A nanobody on a helix and its neighbouring loops: reading one design path residue by residue

How does a small binding protein hold a surface that is greasy in one place and charged a few atoms away? That is the problem posed by this site on the dimerisation/phosphoacceptor domain of a signal transduction histidine kinase from Deferribacter. The binder is a nanobody, a single antibody domain that reaches its target mainly through three loops, CDR1, CDR2 and CDR3. Everything reported here, structures and outcomes alike, is a model's prediction and not a laboratory result.

The target, which may be one domain of a longer protein, has this sequence: MNDIELIKKINNFFLHNIRTQLAIIVSGTELLDFEQEFLDIKDSINFSSFLIDCYDAILGVLLDSFDGKYFNENFKVFSLGEKVKKLAEVFNNFKSNNVFIDVKIIEDGNAECNLIVVKNLLSIIIAEAIKYQENKLLIEIKKKSVFIHSDVKDIPEVLFDINKIMENYGVLLYKSKECLEVRIK
The starting nanobody has this one: QVQLQESGGGLVQAGGSLKLSCTASGLISEFVLLGWFRQIARKKREFVASIFVEANLKNYLDSVKGRFIISRDDAKNTLYLQMNSLKPEDTAVYYCAAIEVIEVGGPLVSTLYWGQGTQVTVSS

Predicted structure:
């Protein structure tokens, strides 16, 4: 796949998802006229805002890569299990999210990579996986790998296609039998 | 022009259940939001439940949370509201609603469509 074809796939996926979240925000504000307390609708708007930030961050990194730029900020050593648990807490605290993210740390490991890129990419993958769960998404941590138990066919191909860029950030997405593996260098 | 049609209303005793259905003239999977609203006599129409279609995010009025379940079946092109543990204060005309969002040269424009309503009466 040449760079033009990859850029088109990246643009289609990321712009579609940003527009989807904007449509949720716009339609959510339409509903505020009919709810005095705004509890559930406000939460949905905040969740969409969170996802837009994630899509924007990764899209920026990908586009910079085609311009020969490398996002070098926030390269750190961190506990992978601790960061994934905190990310799961963010998703679980959104009341409009009906899927509980259950994180099991089988064996924690330290990761050495760009934390901003890893957190935002993981958030995008989790958001895709949630769409296909009724109640629960199981995430398992083993050393430097995050195993996300979702049907691989439900995950957009573009998220695998960007591996050739994300490898420079120490993060790769793999297919396995019954789950996805996000492997951290 | 979007047309929405509700069915399944009626009379039920307190503690009982009803399931409302809504069909649309177009595909329900193409709306941004599908929802249920209700109008209690002499009050403003109020939000009951919604689904943000693509993200499958569901929202509920606090007083119905845990009792009402919104769902959809895209193959049957039908939106549902399962109403359990009904109370006399749930008595209202229930409306199906849909929101279409389009991009018109930049800004997103939303349009909210309504059905004709179906009466739900919960007796003591």
């Amino acid at each position: 796949m040449n760079d033009i074809e990859l850029i088109k796939k990246i643009n289609n996926f990321f712009l579609h998802n940003i527009r989807t979240q904007l449509a949720i925000i716009v339609s959510g504000t339409e509903l505020l006229d009919f709810e005095q307390e705004f509890l559930d609708i406000k939460d949905s708007i905040n969740f969409s805002s969170f996802l837009i930030d994630c899509y924007d961050a990764i899209l920026g990194v990908l586009l910079d890569s085609f311009d020969g730029k490398y996002f070098n900020e926030n390269f750190k050593v961190f506990s992978l299990g601790e960061k994934v648990k905190k990310l799961a807490e963010v998703f679980n605290n959104f009341k409009s999210n009906n899927v509980f993210i259950d994180v099991k740390i089988i064996e924690d490991g330290n990761a050495e990579c760009n934390l901003i890129v890893v957190k935002n990419l993981l958030s995008i993958i989790i958001a895709e996986a949630i769409k296909y769960q009724e109640n629960k998404l199981l995430i398992e941590i083993k050393k430097k790998s995050v195993f996300i138990h979702s049907d691989v066919k439900d995950i957009p191909e573009v998220l695998f296609d960007i591996n050739k860029i994300m490898e420079n950030y120490g993060v790769l997405l793999y297919k396995s039998k019954e789950c996805l593996e996000v492997r951290i260098k | 022009q979007v047309q929405l049609q509700e069915s399944g209303g009626g009379l039920v005793q307190a503690g009982g259940s009803l399931k409302l259905s809504c069909t649309a003239s177009g595909l329900i999977s193409e709306f941004v939001l599908l929802g249920w609203f209700r109008q209690i006599a002499r009050k403003k129409r109020e939000f009951v439940a919604s689904i943000f279609v693509e993200a499958n995010l569901k929202n509920y009025l606090d007083s119905v949370k845990g009792r009402f379940i919104i769902s959809r079946d895209d193959a049957k092109n039908t939106l549902y509201l399962q109403m359990n543990s009904l109370k006399p204060e749930d008595t209202a005309v229930y409306y199906c609603a849909a929101i279409e969002v389009i991009e018109v040269g930049g800004p997103l424009v939303s349009t909210l469509y309504w059905g004709q309503g179906t009466q739900v009466t919960v007796s003591s």

Both chains are numbered sequentially from their first residue, so the nanobody numbers do not follow an antibody scheme. On the target, one helix offers greasy Leu22, Ala23, Ile24, Val26 and Leu31, interspersed with polar or charged His16, Arg19, Thr20, Ser27 and Glu30. A nearby loop adds Phe34, Glu35, Glu37, Phe38 and Leu39, and a separate stretch brings Ser96 and Asn98. In the starting pose, the binder's Ile99 and Leu108 (CDR3) cover greasy helix residues, its Glu103 forms a salt bridge with target Arg19, and its Phe37, Phe47 and Trp114 (framework) lie against target Phe34. This starting design is the first reference; a candidate replaces it only if it is predicted to do better.

The first candidate carries p.Phe52Met/p.Asn59His, both in CDR2. Our model estimates that this pair diminishes binding. In the reference, Phe52 lies against target Ile24 and Gly28, while the Asn59 side chain hydrogen-bonds to Ser44 and to the backbone of Asp40. For the candidate, the model settles on no reliable pose, so the contacts cannot say which replacement does the harm. The reference stays.

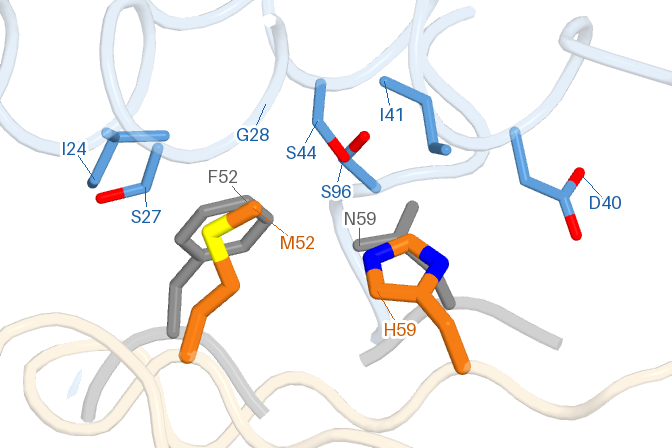
Close-up of p.Phe52Met/p.Asn59His, with the old side chains in gray, the new ones in orange and the target's residues, including Ile24, Asp40 and Ser44, in blue. Here and below, any dashes link polar atoms that lie close in one sampled model; a bond that most other predictions lack is treated as absent in the text.

The next candidate is p.Glu54Ala/p.Leu57Ile, again in CDR2. With both replacements applied, predicted binding is presumably maintained, at about the reference's level. Glu54 hydrogen-bonds to target His16 and Thr20; Ala54 only grazes Thr20. Ile57 keeps Leu57's contact with target Phe47 and adds Ser96. The new greasy contact may offset the lost polar ones, though the pair cannot prove it. The reference is unchanged.

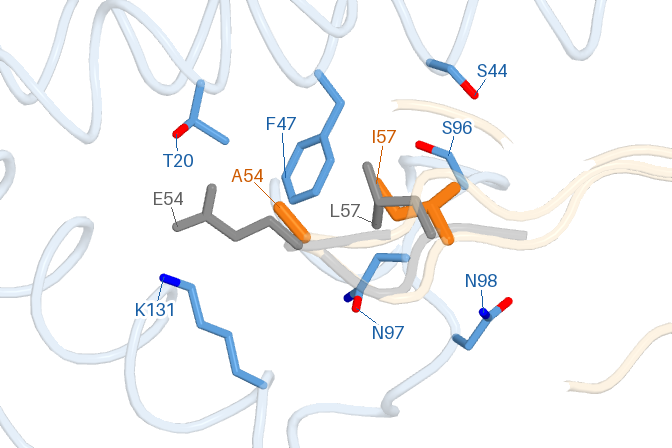
Close-up of p.Glu54Ala/p.Leu57Ile, with target residues including Thr20, Phe47 and Ser96.

Now CDR3 changes, with p.Ile99His/p.Leu112Asn. The predicted binding outlook for this candidate is negative. Ile99 nestles against target Ser27, Glu30 and Leu31, and Leu112 against Glu30 and Phe34. Both replacements put a polar side chain where a greasy one sat, which probably suits the greasy part of this surface poorly. The candidate's pose is too uncertain to show more, or to separate the two effects. The starting design remains the reference.

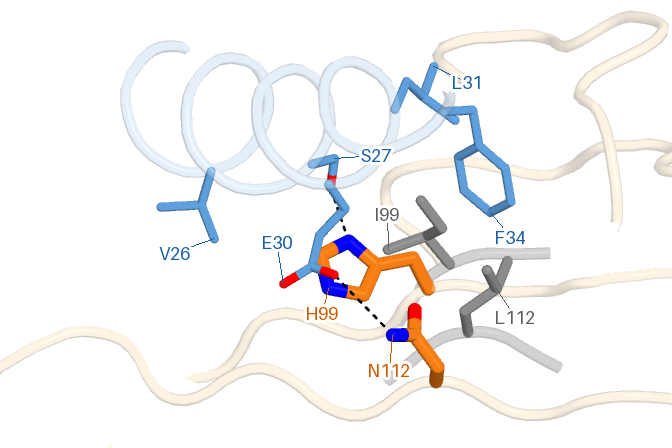
Close-up of p.Ile99His/p.Leu112Asn, with target residues Val26, Ser27, Glu30, Leu31 and Phe34.

The following candidate combines p.Val32Ser in CDR1 with p.Asn56Tyr in CDR2. Its predicted affinity, set against the reference, comes out about even. Val32 lies against target Ala23; the Ser32 side chain instead hydrogen-bonds to the backbone of Ala23 and to Ser27. One kind of contact seems to stand in for the other. Position 56 has no lasting contact with the target before or after, even with a large aromatic ring. The candidate is not carried forward.

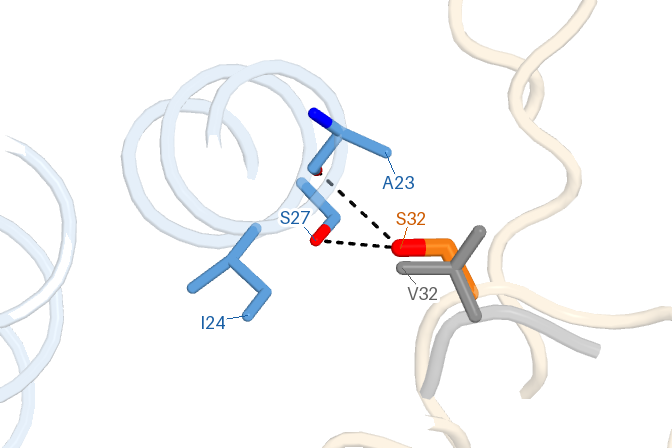
Close-up of p.Val32Ser, with target residues Ala23, Ile24 and Ser27.

Next come p.Ser50Asn in CDR2 and p.Ser110Tyr in CDR3. This candidate is expected to bind the target about as well as the reference. Asn50 rests against target Leu31, which Ser50 only brushes. Tyr110 keeps Ser110's hydrogen bond to target Glu30 and adds contact with Val26. Elsewhere, Asn59 loses its hydrogen bond to the Asp40 backbone and Ile99 loses Leu31, so the gains may simply be paid for. The reference holds.

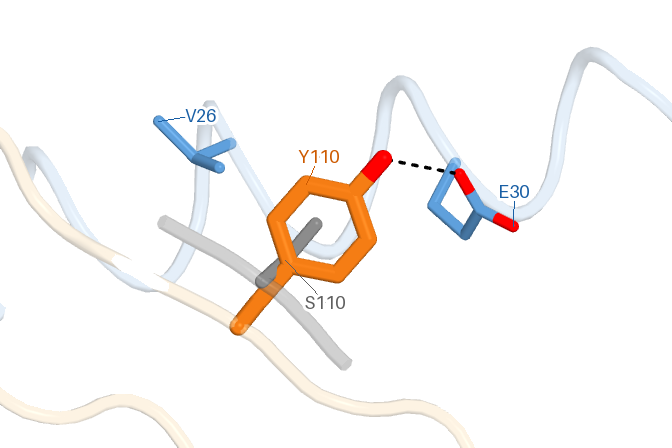
Close-up of p.Ser110Tyr, with target residues Val26 and Glu30.

Two leucines become phenylalanines in the next candidate, p.Leu33Phe/p.Leu108Phe, in CDR1 and CDR3. Our model estimates that the pair improves binding. Phe33 keeps Leu33's contact with target Leu31. Phe108 keeps Leu108's contacts with Leu22 and Val26 and reaches Arg19 as well. A larger, flat ring can plausibly cover more of this patch, but two replacements arrive together, so neither can yet claim the gain. This candidate becomes the new reference.

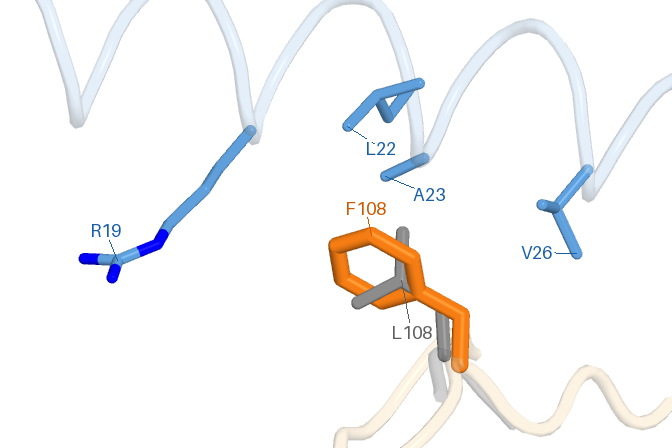
Close-up of p.Leu108Phe, with target residues Arg19, Leu22, Ala23 and Val26.

Built on that design, the next candidate has p.Phe31Tyr in CDR1 and p.Thr111Ala in CDR3. With these replacements applied, predicted binding to the target is presumably enhanced. Phe31 has no lasting contact, whereas Tyr31 lies against target Arg19, Thr20 and Ala23. Ala111 merely grazes Glu30, as Thr111 did. The whole pose shifts, and the Asn56 side chain now hydrogen-bonds to the backbone of Lys131. An aromatic ring with a polar hydroxyl may suit this mixed surface, though the pair leaves the credit shared. This candidate is the new reference.

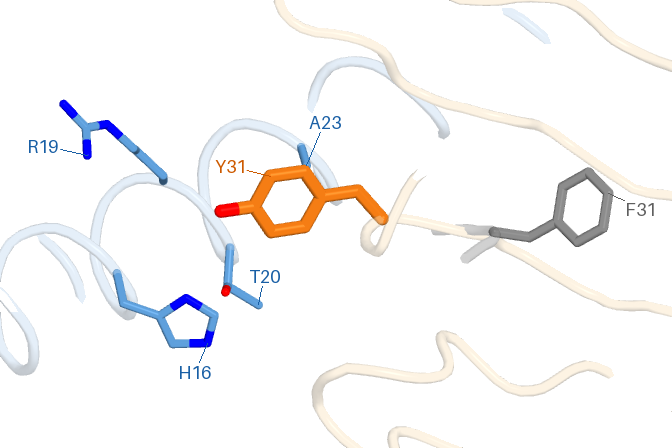
Close-up of p.Phe31Tyr, with the old binder laid onto the new pose and target residues His16, Arg19, Thr20 and Ala23.

CDR2 is revisited with p.Phe52Trp/p.Leu57Asp. The predicted outlook for binding is negative. Phe52 touches target Ala23 and Ile24, but the bulkier Trp52 keeps only Ile24. Leu57 also rests against Ile24, while Asp57 just skims Ser96 and Asn98. Exchanging a greasy side chain for a charged one probably wastes that contact, yet the share of each replacement is unknown. The reference stands.

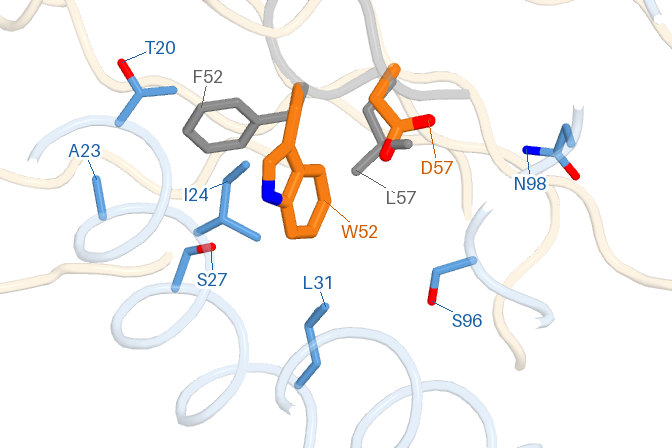
Close-up of p.Phe52Trp/p.Leu57Asp, with target residues including Ala23, Ile24, Ser96 and Asn98.

The next candidate, p.Ile99His/p.Phe108Leu, alters two CDR3 residues. Its predicted affinity, set against the reference, comes out far behind. His99 hydrogen-bonds to target Ser27 and touches Val26 and Glu30, but it gives up Ile99's contact with Leu31. Leu108 retains only Val26 of the four residues Phe108 covers: Arg19, Leu22, Ala23 and Val26. The smaller side chain likely leaves part of the patch bare. Nothing is carried forward.

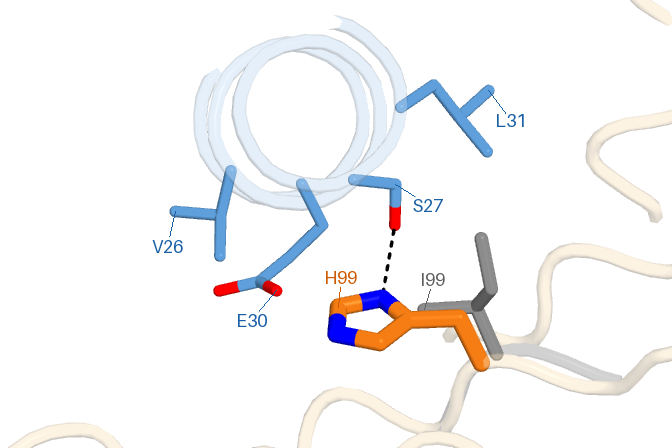
Close-up of p.Ile99His, with target residues Val26, Ser27, Glu30 and Leu31.

Charges enter CDR3 with p.Phe108Glu/p.Ala111Lys. This candidate is expected to bind the target less tightly than the reference. Glu108 has no lasting contact with the target, so everything Phe108 covers is lost, and Lys111 gains nothing in place of Ala111's faint touch on Glu30. A charged side chain probably fits poorly among Leu22, Ala23 and Val26. The reference is kept.

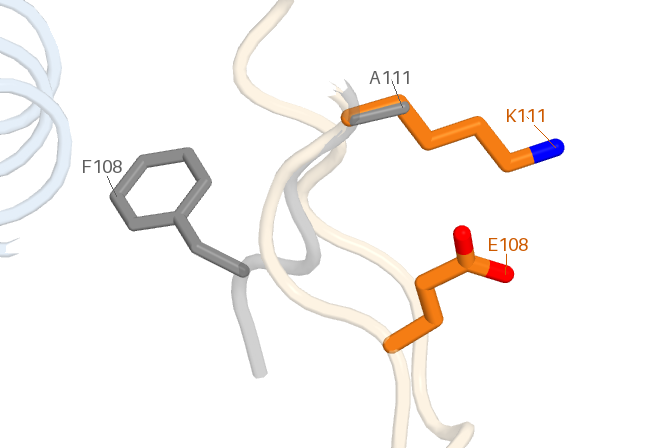
Close-up of p.Phe108Glu/p.Ala111Lys, with the old binder laid onto the new pose and no target residue close enough to be drawn.

A single replacement follows: p.Phe108Leu. Our model estimates that it diminishes binding. Leu108 still touches target Leu22 and Ala23 but loses Arg19 and Val26. Elsewhere, Lys65 loses a hydrogen bond to Asn98, and Val101 loses contact with Ser27. Leucine is greasy too, so size or aromaticity seems to matter here. With no other replacement present, this result supports a real share for Phe108 in the reference's predicted binding. The reference remains.

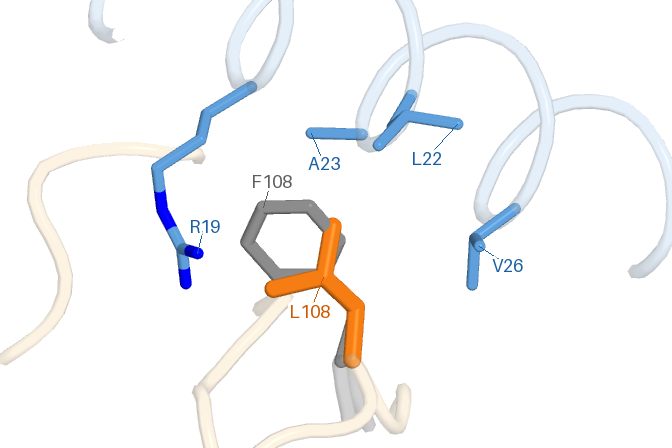
Close-up of p.Phe108Leu made alone, with target residues Arg19, Leu22, Ala23 and Val26.

The same leucine returns alongside a second change in p.Ile99Val/p.Phe108Leu. With both applied, predicted binding is presumably reduced. Val99 keeps all of Ile99's contacts, with target Ser27, Glu30 and Leu31. Leu108 holds on to Leu22, Ala23 and Val26 but again loses Arg19. Since p.Phe108Leu is predicted to be harmful by itself, it may account for this loss, and valine at 99 shows no clear cost or benefit. The reference does not change.

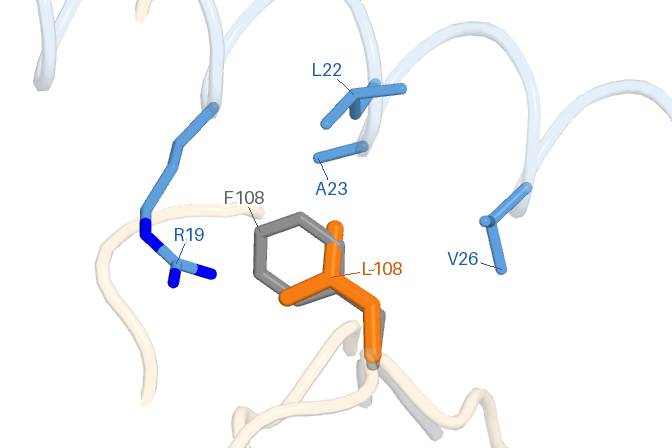
Close-up of p.Phe108Leu, made together with p.Ile99Val, with target residues Arg19, Leu22, Ala23 and Val26.

Next is p.Tyr31Ile/p.Val101Gln, in CDR1 and CDR3. The predicted binding outlook is strongly negative. In the reference, Tyr31 lies against target Arg19, Thr20 and Ala23, and Val101 against Ala23, Val26 and Ser27. The candidate removes an aromatic ring from one place and puts a polar side chain in a largely greasy one, either of which could plausibly hurt. Its pose is unreliable, so the two cannot be told apart. The reference stays in place.

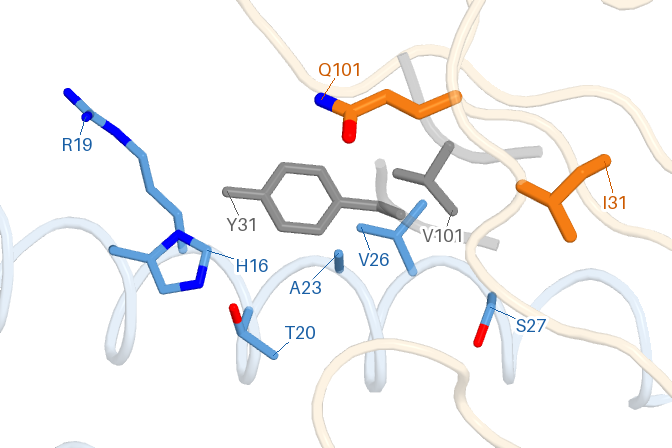
Close-up of p.Tyr31Ile/p.Val101Gln, laid onto the earlier design's pose, with target residues including Arg19, Thr20, Ala23 and Val26.

The next candidate pairs p.Glu30Asn in CDR1 with p.Ser110Lys in CDR3. Its predicted affinity, set against the reference, comes out far behind. The binder's Glu30 hydrogen-bonds to target His16; Asn30 has no lasting contact. Lys110 looks favorable on paper, forming a salt bridge with the target's own Glu30 and a hydrogen bond to Thr29. But the pose shifts and Tyr31 loses all its contacts, which may outweigh that gain. The reference is retained.

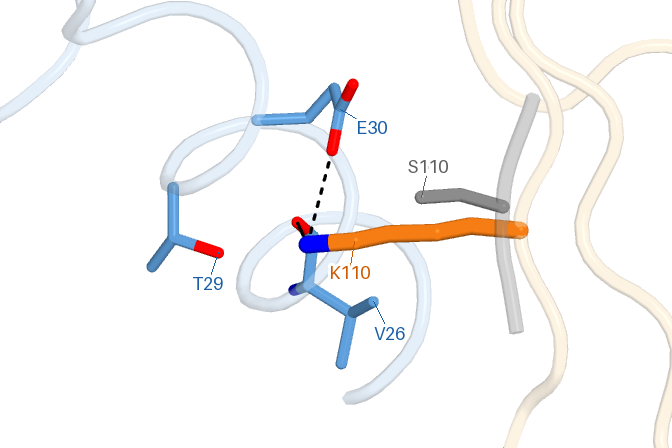
Close-up of p.Ser110Lys, with target residues Val26, Thr29 and Glu30.

In p.Leu57Phe/p.Phe108Arg, one ring is added in CDR2 and another removed from CDR3. This candidate is expected to bind the target much less tightly than the reference. Phe57 keeps Leu57's contact with target Ile24 and adds Phe47. Arg108 still touches Leu22 and Val26, but its positive charge lies near that of target Arg19, and this repulsion is a likely part of the loss. The reference is unchanged.

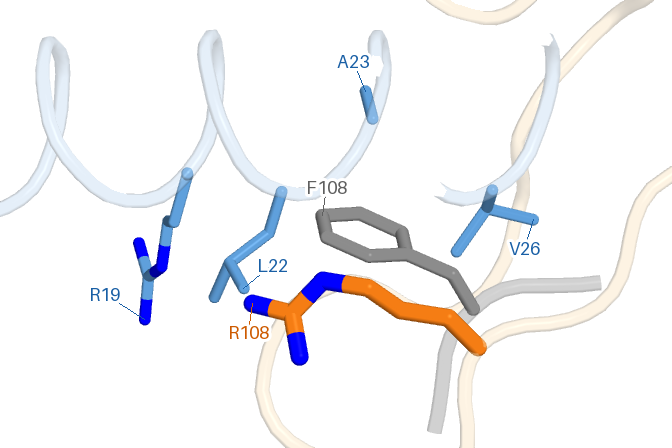
Close-up of p.Phe108Arg, with target residues Arg19, Leu22, Ala23 and Val26.

Another single replacement, p.Lys58Ile, tests CDR2. Our model estimates that it diminishes binding. Lys58 forms a salt bridge with target Glu134, and its backbone hydrogen-bonds to Asn98. Ile58 only grazes Asn98, and Asn56 loses its hydrogen bond to the Lys131 backbone. Isoleucine carries no charge to answer Glu134, which probably explains part of the drop. Lysine stays, and so does the reference.

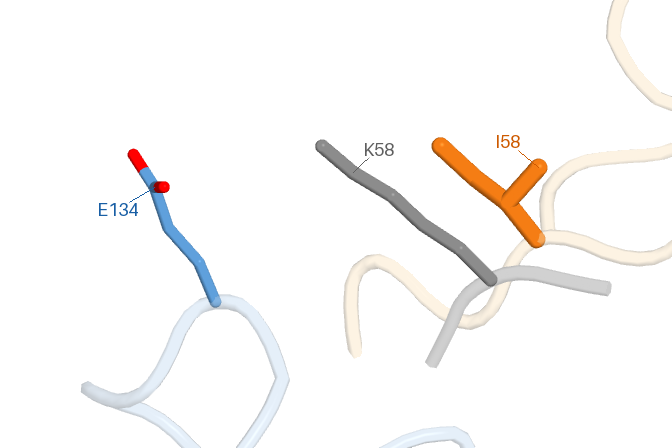
Close-up of p.Lys58Ile, with target residue Glu134.

The candidate after that is p.Leu112Gly, alone in CDR3. With it applied, predicted binding to the target is presumably enhanced. Leu112 rests against target Glu30; Gly112 has no side chain to do so, but its backbone hydrogen-bonds to Glu30. Nearby, Phe33 gains Leu39, Phe37 gains Gln36 and Lys44 gains Glu37, while Tyr31 loses Arg19 and Lys58 loses its backbone bond to Asn98. Removing the bulk may let the chains settle closer together here. This candidate becomes the reference.

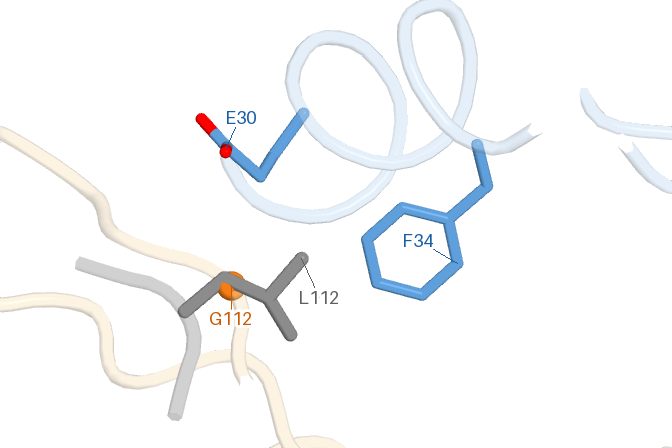
Close-up of p.Leu112Gly, with target residues Glu30 and Phe34.

That completes the series, and the p.Leu112Gly design is the best overall, predicted to bind far better than the starting nanobody. It combines Tyr31, Phe33, Phe108, Ala111 and Gly112. Its sequence is: QVQLQESGGGLVQAGGSLKLSCTASGLISEYVFLGWFRQIARKKREFVASIFVEANLKNYLDSVKGRFIISRDDAKNTLYLQMNSLKPEDTAVYYCAAIEVIEVGGPFVSAGYWGQGTQVTVSS

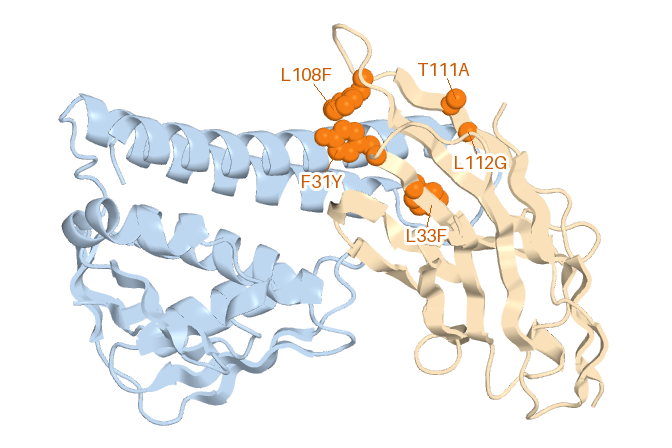
The whole final complex, with the target in pale blue, the binder in pale orange and the side chains that differ from the start shown as orange spheres.

What, then, does this target want from a binder? The predictions favor a large aromatic side chain at 108, against Arg19, Leu22, Ala23 and Val26. Leucine there is predicted to be worse even alone, and glutamate and arginine appear only in losing pairs. Tyrosine at 31 looks useful beside Thr20 and Ala23, though it was always changed with a partner. At 99, a greasy side chain facing Ser27, Glu30 and Leu31 is the safer choice: valine keeps the contacts, while both candidates with histidine lose. Val101 probably belongs to the same greasy group, but its only replacement came with another.

Around the edges, the predictions favor Lys58, placed to meet Glu134, and glycine at 112, where the backbone can reach Glu30. Position 110 accepts tyrosine in a neutral pair; lysine there fared badly, but only alongside the loss of the binder's Glu30. Phe52 is best left alone for now, since methionine and tryptophan both sit in losing pairs. Position 57 tolerates isoleucine in a neutral pair, whereas aspartate offers it little contact. The salt bridge from Glu103 to Arg19 and the framework contacts of Phe37, Phe47 and Trp114 are part of the final interface but were never tested by replacement.

The main things to avoid are charge in the greasy patch under 108, polar side chains at 99, and judging a replacement by one attractive new contact. Lys110 gained a salt bridge in a candidate that was still predicted to bind far worse.